Target, an acyl-CoA N-acyltransferase from Omphalotaceae (possibly a single domain of it): MFETDRLRLRAVREADFENLMVLFNHDRVEKMLTSGFVVPLGVKAEKELREMCSSRLLYVIIETKDNHEFVGFISLWDAQMKNRDARLGMALLPSFWGRGYATEVLRFIIDYAFRQLALHRVSLHVFGNNTAAIKVYNKVGFVQEGVQRKANWIDGKWQDVIWMAVLDEDWEASKQEGPNPKTVS

Starting binder, a nanobody numbered sequentially along its chain: QVQLQESGGGLVQAGGSLRLSCAASGRTDLILTMGWFRQAPGKEREFVAAIRWITGRTYDADSVKGRFAISRDNAKNTVYLQMNSLKPEDTAVYYCAASIVLGDVSDPSRYHYWGQGTQVTVSS

The target site comprised helical residues Glu18, Asn19, Met21, Val22, Asn25, Asp27, Arg28, Pro94, Ser95 and Phe96, and loop residues His26, Glu69, Phe70 and Leu93. The binder's CDR1 lay against His26, Arg28, Leu93 and Pro94, its CDR2 followed the stretch from Glu18 to His26, and its CDR3 reached across Asn19, Val22, Glu69, Phe70 and the region from Leu93 to Phe96. All structures and binding effects were predicted computationally, and none was measured. Each design was made by substitution in the incumbent, the best binder up to that point, and compared with it.

Design 1 introduced Ile54Tyr in CDR2, where isoleucine packed against target Asn25 and His26. It outperformed the starting binder in silico and became the incumbent. Tyrosine kept this packing and added a hydrogen bond to His26, while binder Thr55 gained contact with target Met21. A broad ring bearing a hydroxyl probably suited this polar patch better than an aliphatic side chain.

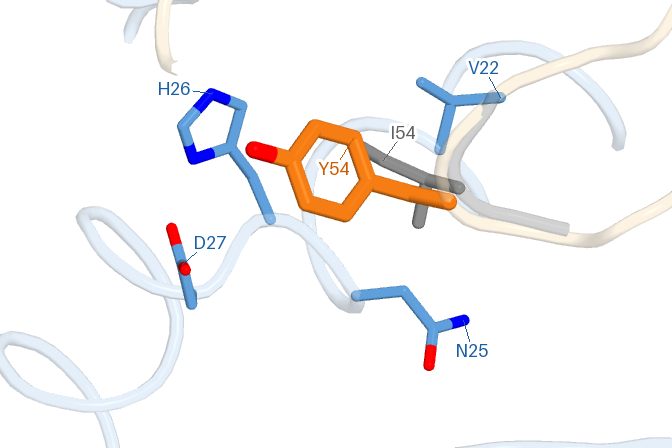
Ile54Tyr beside target Val22, Asn25, His26 and Asp27, with the old side chain in gray, the new one in orange and target residues in blue. Dashes in these pictures mark polar contacts in a single prediction; the text goes by what most predictions agree on, which may be fewer bonds.

Design 2 combined Asp29Leu in CDR1 with Arg110Gly in CDR3. Asp29 had a backbone hydrogen bond to target His26 and both packed and formed a salt bridge with Arg28; Arg110 formed a salt bridge with target Glu69. The ranking was essentially unchanged, and the incumbent stayed. Both salt bridges disappeared, but Leu29 kept the backbone bond and packed on target Pro94, and binder Arg27 no longer sat near the like charge of target Arg28. Gains and losses may have cancelled.

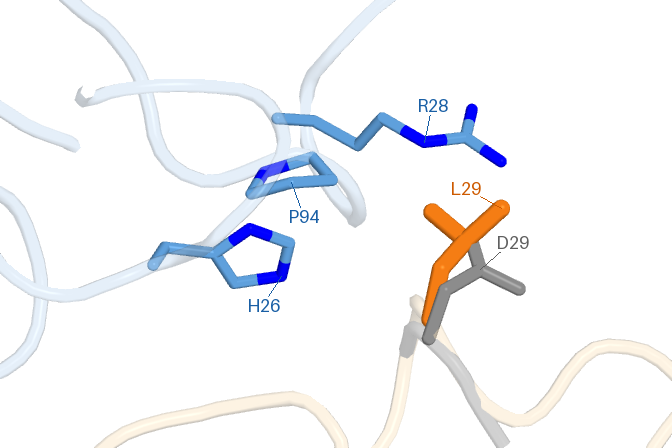
Asp29Leu with target His26, Arg28 and Pro94.

Design 3 paired Thr55Ser in CDR2 with Leu102Phe in CDR3. Thr55 touched target Met21 and Val22, and Leu102 nestled among target Asn19, Val22, Phe70 and Leu93. The pair ranked far worse and was discarded. The complex could not be modelled reliably, so no new contacts could be assigned. Phenylalanine may have crowded the leucine's niche, or serine may have given up useful packing.

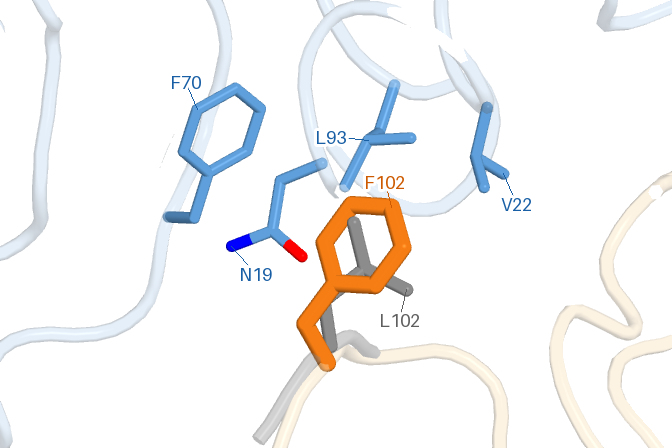
Leu102Phe among target Asn19, Val22, Phe70 and Leu93.

In design 4, Arg110Trp replaced the arginine paired with target Glu69. This design ranked level with the incumbent and was not adopted. Tryptophan packed against Glu69, while binder Val101 lost its contact there. The salt bridge appeared dispensable, as exposed ion pairs often are.

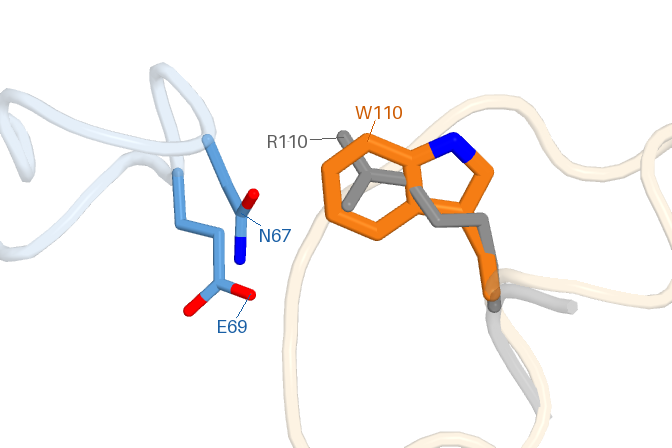
Arg110Trp near target Asn67 and Glu69.

Design 5 carried Tyr59Pro, at the CDR2 residue that hydrogen-bonded to target Glu18. It underperformed heavily in silico and was dropped. Proline made no stable target contact, and binder Arg57 stopped packing on Glu18. The lost bond probably mattered, although proline, with its constrained backbone, may also have distorted the strand.

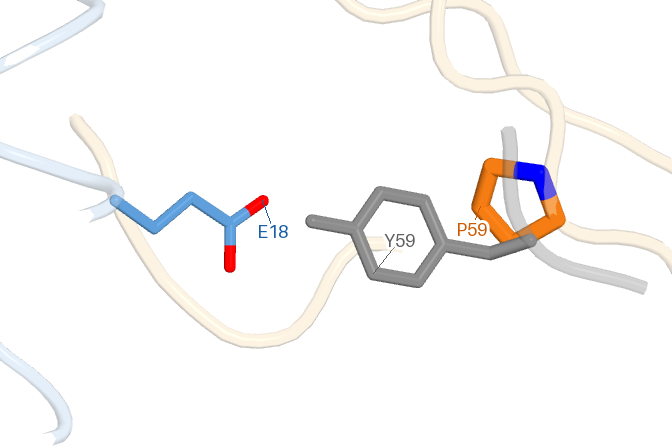
Tyr59Pro with target Glu18.

Design 6 tested Tyr54His, replacing the ring that packed on target Asn25 and His26 and hydrogen-bonded to the latter. It ranked worse, so tyrosine remained. Histidine preserved the packing but not the bond, perhaps because its shorter side chain could not place a polar atom where the hydroxyl had been.

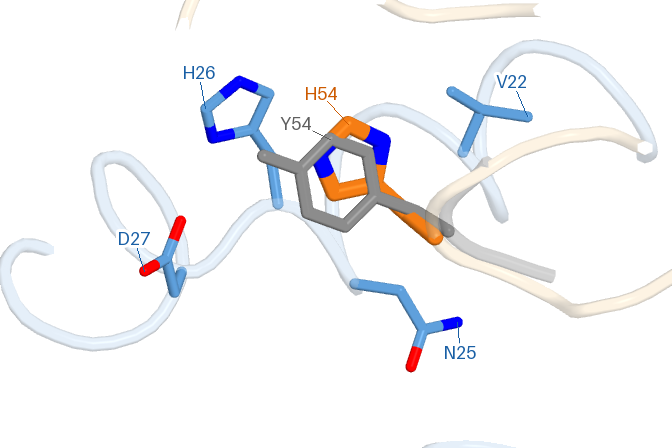
Tyr54His beside target Val22, Asn25, His26 and Asp27.

With Arg110His, design 7 altered the binder's salt-bridge partner for target Glu69. No appreciable change in rank followed, and arginine was kept. Histidine had no persistent target contact, suggesting that this position contributed little to predicted binding.

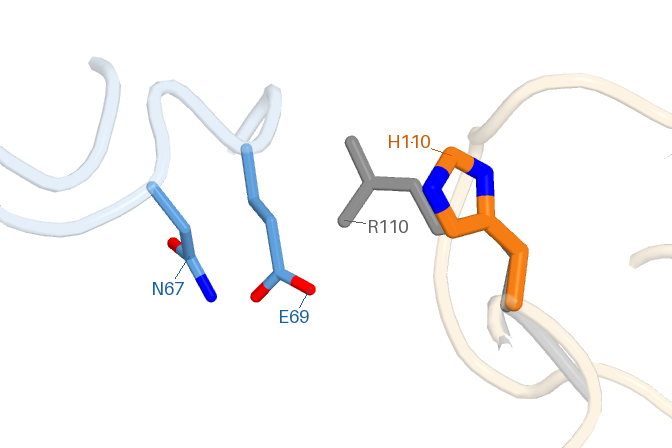
Arg110His near target Asn67 and Glu69.

Design 8 made the substitution Asp29Tyr, where aspartate bonded through its backbone to target His26 and paired with Arg28. It ranked better and took over as incumbent. Tyrosine retained the backbone bond and packed on both target Arg28 and Pro94, and the close approach of binder Arg27 to Arg28 was relieved. Leu29 had offered the same relief but reached only Pro94, so the ring's ability to span both residues may explain the gain, though leucine was tested only alongside Arg110Gly.

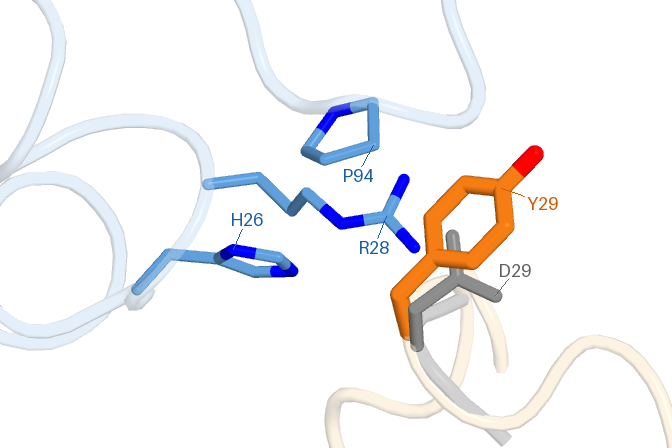
Asp29Tyr with target His26, Arg28 and Pro94.

Design 9 introduced Thr55His, where threonine rested on target Met21 and Val22. The result ranked far below the incumbent and was set aside. Histidine touched Met21 but lost Val22, and binder Tyr54 picked up contact with target Asp27. A rigid, polar ring probably fitted this hydrophobic patch less well than a compact, branched side chain.

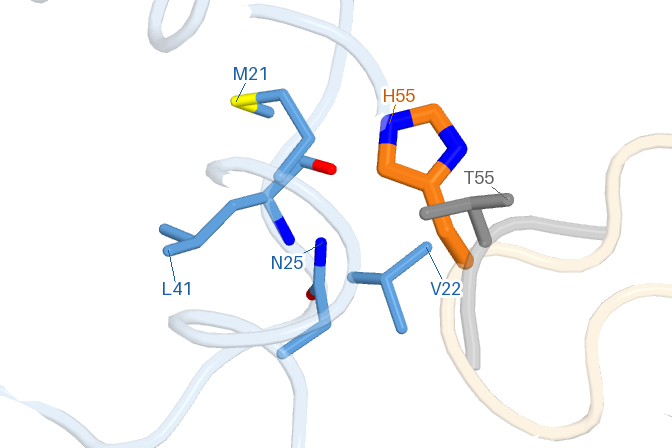
Thr55His near target Met21, Val22, Asn25 and Leu41.

Design 10 joined Tyr54Asn with Tyr59Lys, exchanging the tyrosines that hydrogen-bonded to target His26 and Glu18, respectively. It underperformed by a wide margin in silico and was not retained. Asn54 bonded to the backbone of target Val22 and packed on Val22 and Asn25, leaving His26. Lys59 found no lasting partner, despite a charge complementary to Glu18. Binder Thr55 and Arg57 also lost their packing, suggesting a general loosening of CDR2 that could not be assigned to either substitution alone.

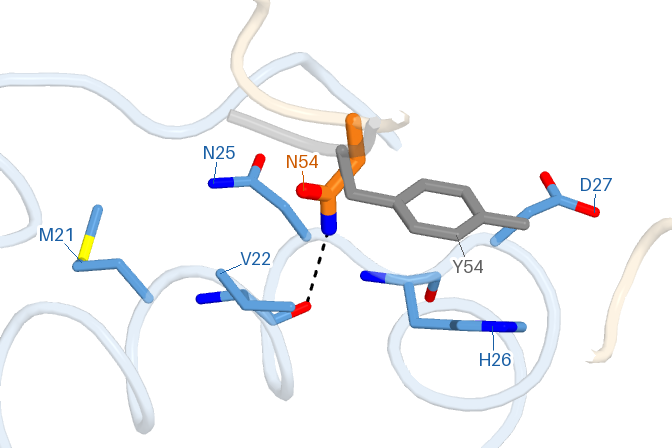
Tyr54Asn with target Met21, Val22, Asn25, His26 and Asp27.

Design 11 applied Tyr54His to the incumbent that now carried Tyr29, with Tyr54 still engaging target Asn25 and His26. It ranked worse and was rejected. As in design 6, histidine packed on both residues without the hydrogen bond, consistent with a role for the tyrosine hydroxyl.

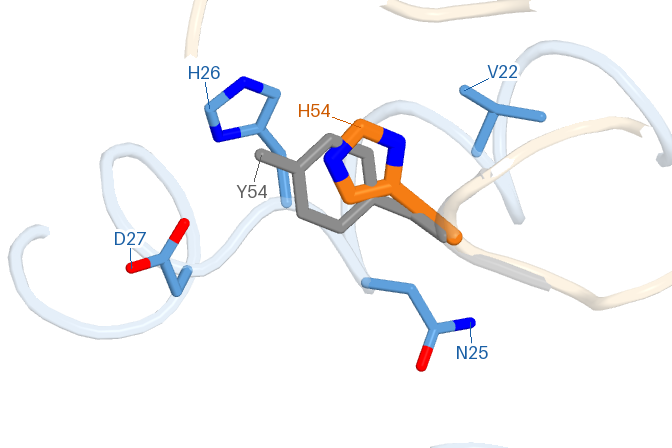
Tyr54His beside target Val22, Asn25, His26 and Asp27.

Design 12 combined Tyr29Lys with Ile100Ser in CDR3. Tyr29 lay across target Arg28 and Pro94, and Ile100 packed on target Ser95. This combination ranked much worse, leaving the incumbent in place. Both positions kept their backbone hydrogen bonds, to His26 and Ser95 respectively, and Lys29 formed a salt bridge with target Asp27. However, both lost their packing, and binder Leu30 lost contact with target Pro94. The new ion pair apparently could not compensate, though the two substitutions' shares were unresolved.

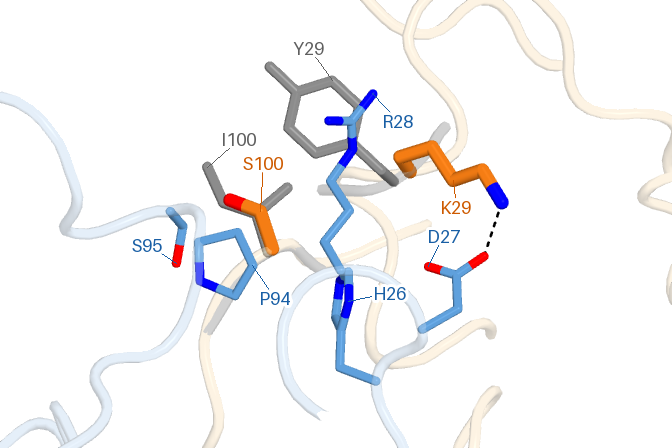
Tyr29Lys and Ile100Ser with target His26, Asp27, Arg28, Pro94 and Ser95.

Design 13 paired Thr55Ile with Val101Thr in CDR3. Thr55 contacted target Met21 and Val22, while Val101 contacted target Glu69 and Phe96. The design outperformed the incumbent in silico and replaced it, carrying both substitutions forward. Ile55 extended its packing to target Glu18 and Asn25, whereas Thr101 kept valine's partners. Fuller coverage of the helix by a branched, nonpolar side chain was a plausible cause, but neither substitution was tested alone.

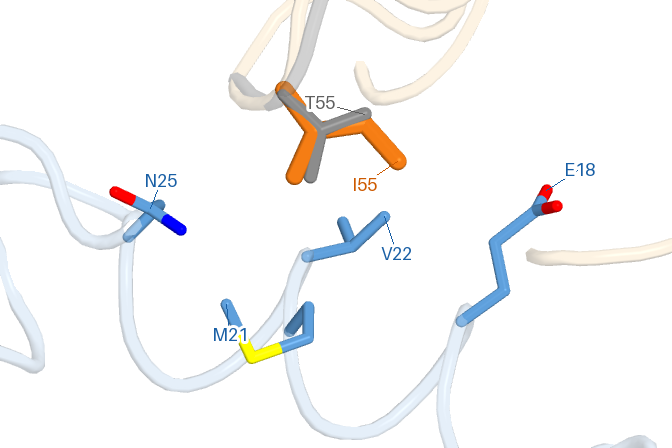
Thr55Ile against target Glu18, Met21, Val22 and Asn25.

In design 14, Tyr54Leu replaced the tyrosine packed on target Asn25 and bonded to His26. It underperformed in silico, and Tyr54 was retained. Leucine packed on both residues but could not supply the hydrogen bond, and a new bond between binder Thr101 and target Glu69 evidently did not make up the difference. Isoleucine, histidine and leucine had thus all lacked the His26 bond and ranked below tyrosine.

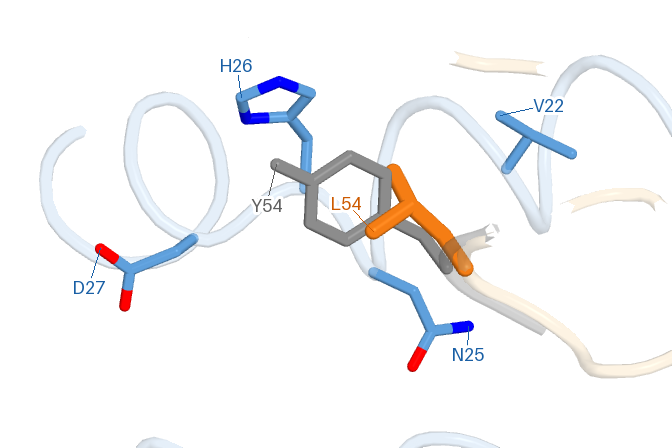
Tyr54Leu beside target Val22, Asn25, His26 and Asp27.

Design 15 carried Arg110Asn, at an arginine that by then only grazed target Glu69. Its rank was about the same, and the incumbent stood. Asparagine formed no sustained contact, in keeping with a peripheral position.

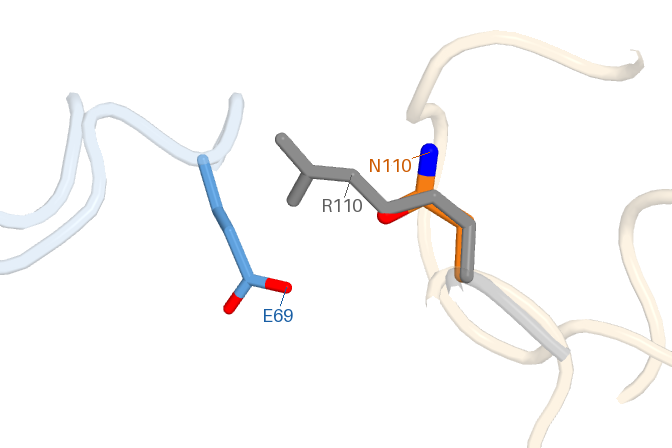
Arg110Asn near target Glu69.

Design 16 introduced Arg52Tyr in CDR2, where arginine formed a salt bridge with target Glu18. It ranked on a par with the incumbent and was not carried forward. Tyr52 hydrogen-bonded to Glu18 and packed on it and on target Val22. Binder Thr101 gained a bond to target Glu69, while binder Ile55 lost contact with Glu18. A neutral donor with added packing seemed able to stand in for the charge.

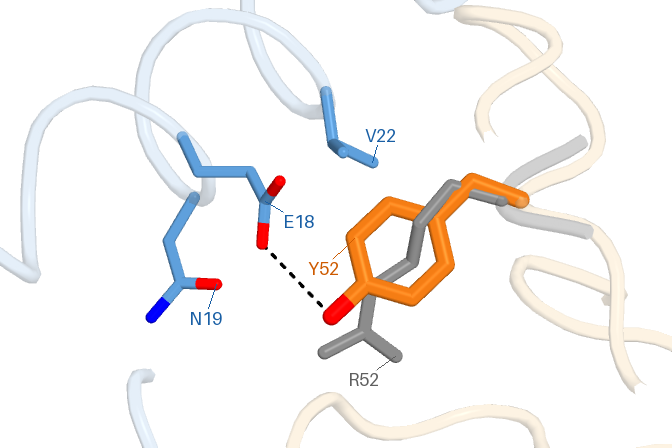
Arg52Tyr with target Glu18, Asn19 and Val22.

Design 13 was the best overall, carrying Asp29Tyr, Ile54Tyr, Thr55Ile and Val101Thr. It ranked far better than the starting binder, and its interface was predicted with confidence.

Its sequence was: QVQLQESGGGLVQAGGSLRLSCAASGRTYLILTMGWFRQAPGKEREFVAAIRWYIGRTYDADSVKGRFAISRDNAKNTVYLQMNSLKPEDTAVYYCAASITLGDVSDPSRYHYWGQGTQVTVSS

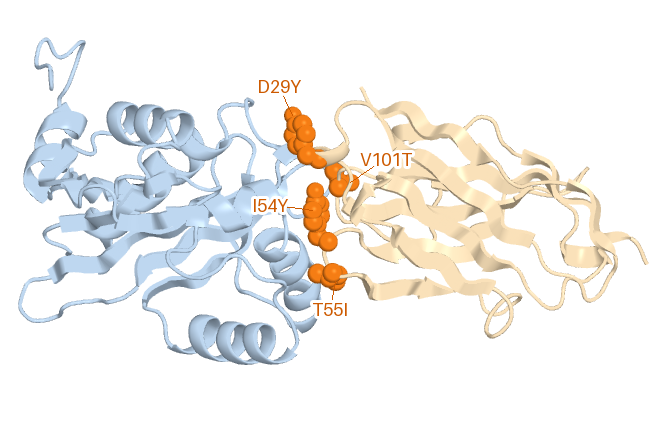
The final complex, with the target in pale blue, the binder in pale orange and side chains differing from the start as orange spheres.

Overall, the predictions favored close packing and well-placed hydrogen bonds, while individual salt bridges were often replaceable. In CDR1, they favored tyrosine at binder position 29 to span target Arg28 and Pro94, alongside the untested Leu30 and Leu32 on target Pro94, Ser95 and Leu93. In CDR2, they favored tyrosine at 54 to bond to target His26 and, more tentatively, a branched nonpolar residue at 55 over target Met21 and Val22. Target Glu18 was held by binder Tyr59, Arg57 and either arginine or tyrosine at 52. In CDR3, the best design kept Ile100 on target Ser95 and Leu102 in its largely hydrophobic niche, with Thr101 against target Glu69 and Phe96; position 110 tolerated every replacement tried. The predictions argued against histidine or aliphatic residues at 54, histidine at 55 and proline at 59. Lys29, Asn54, Ser55, Lys59, Ser100 and Phe102 also warranted caution, although each was seen only in a poorly ranked pair.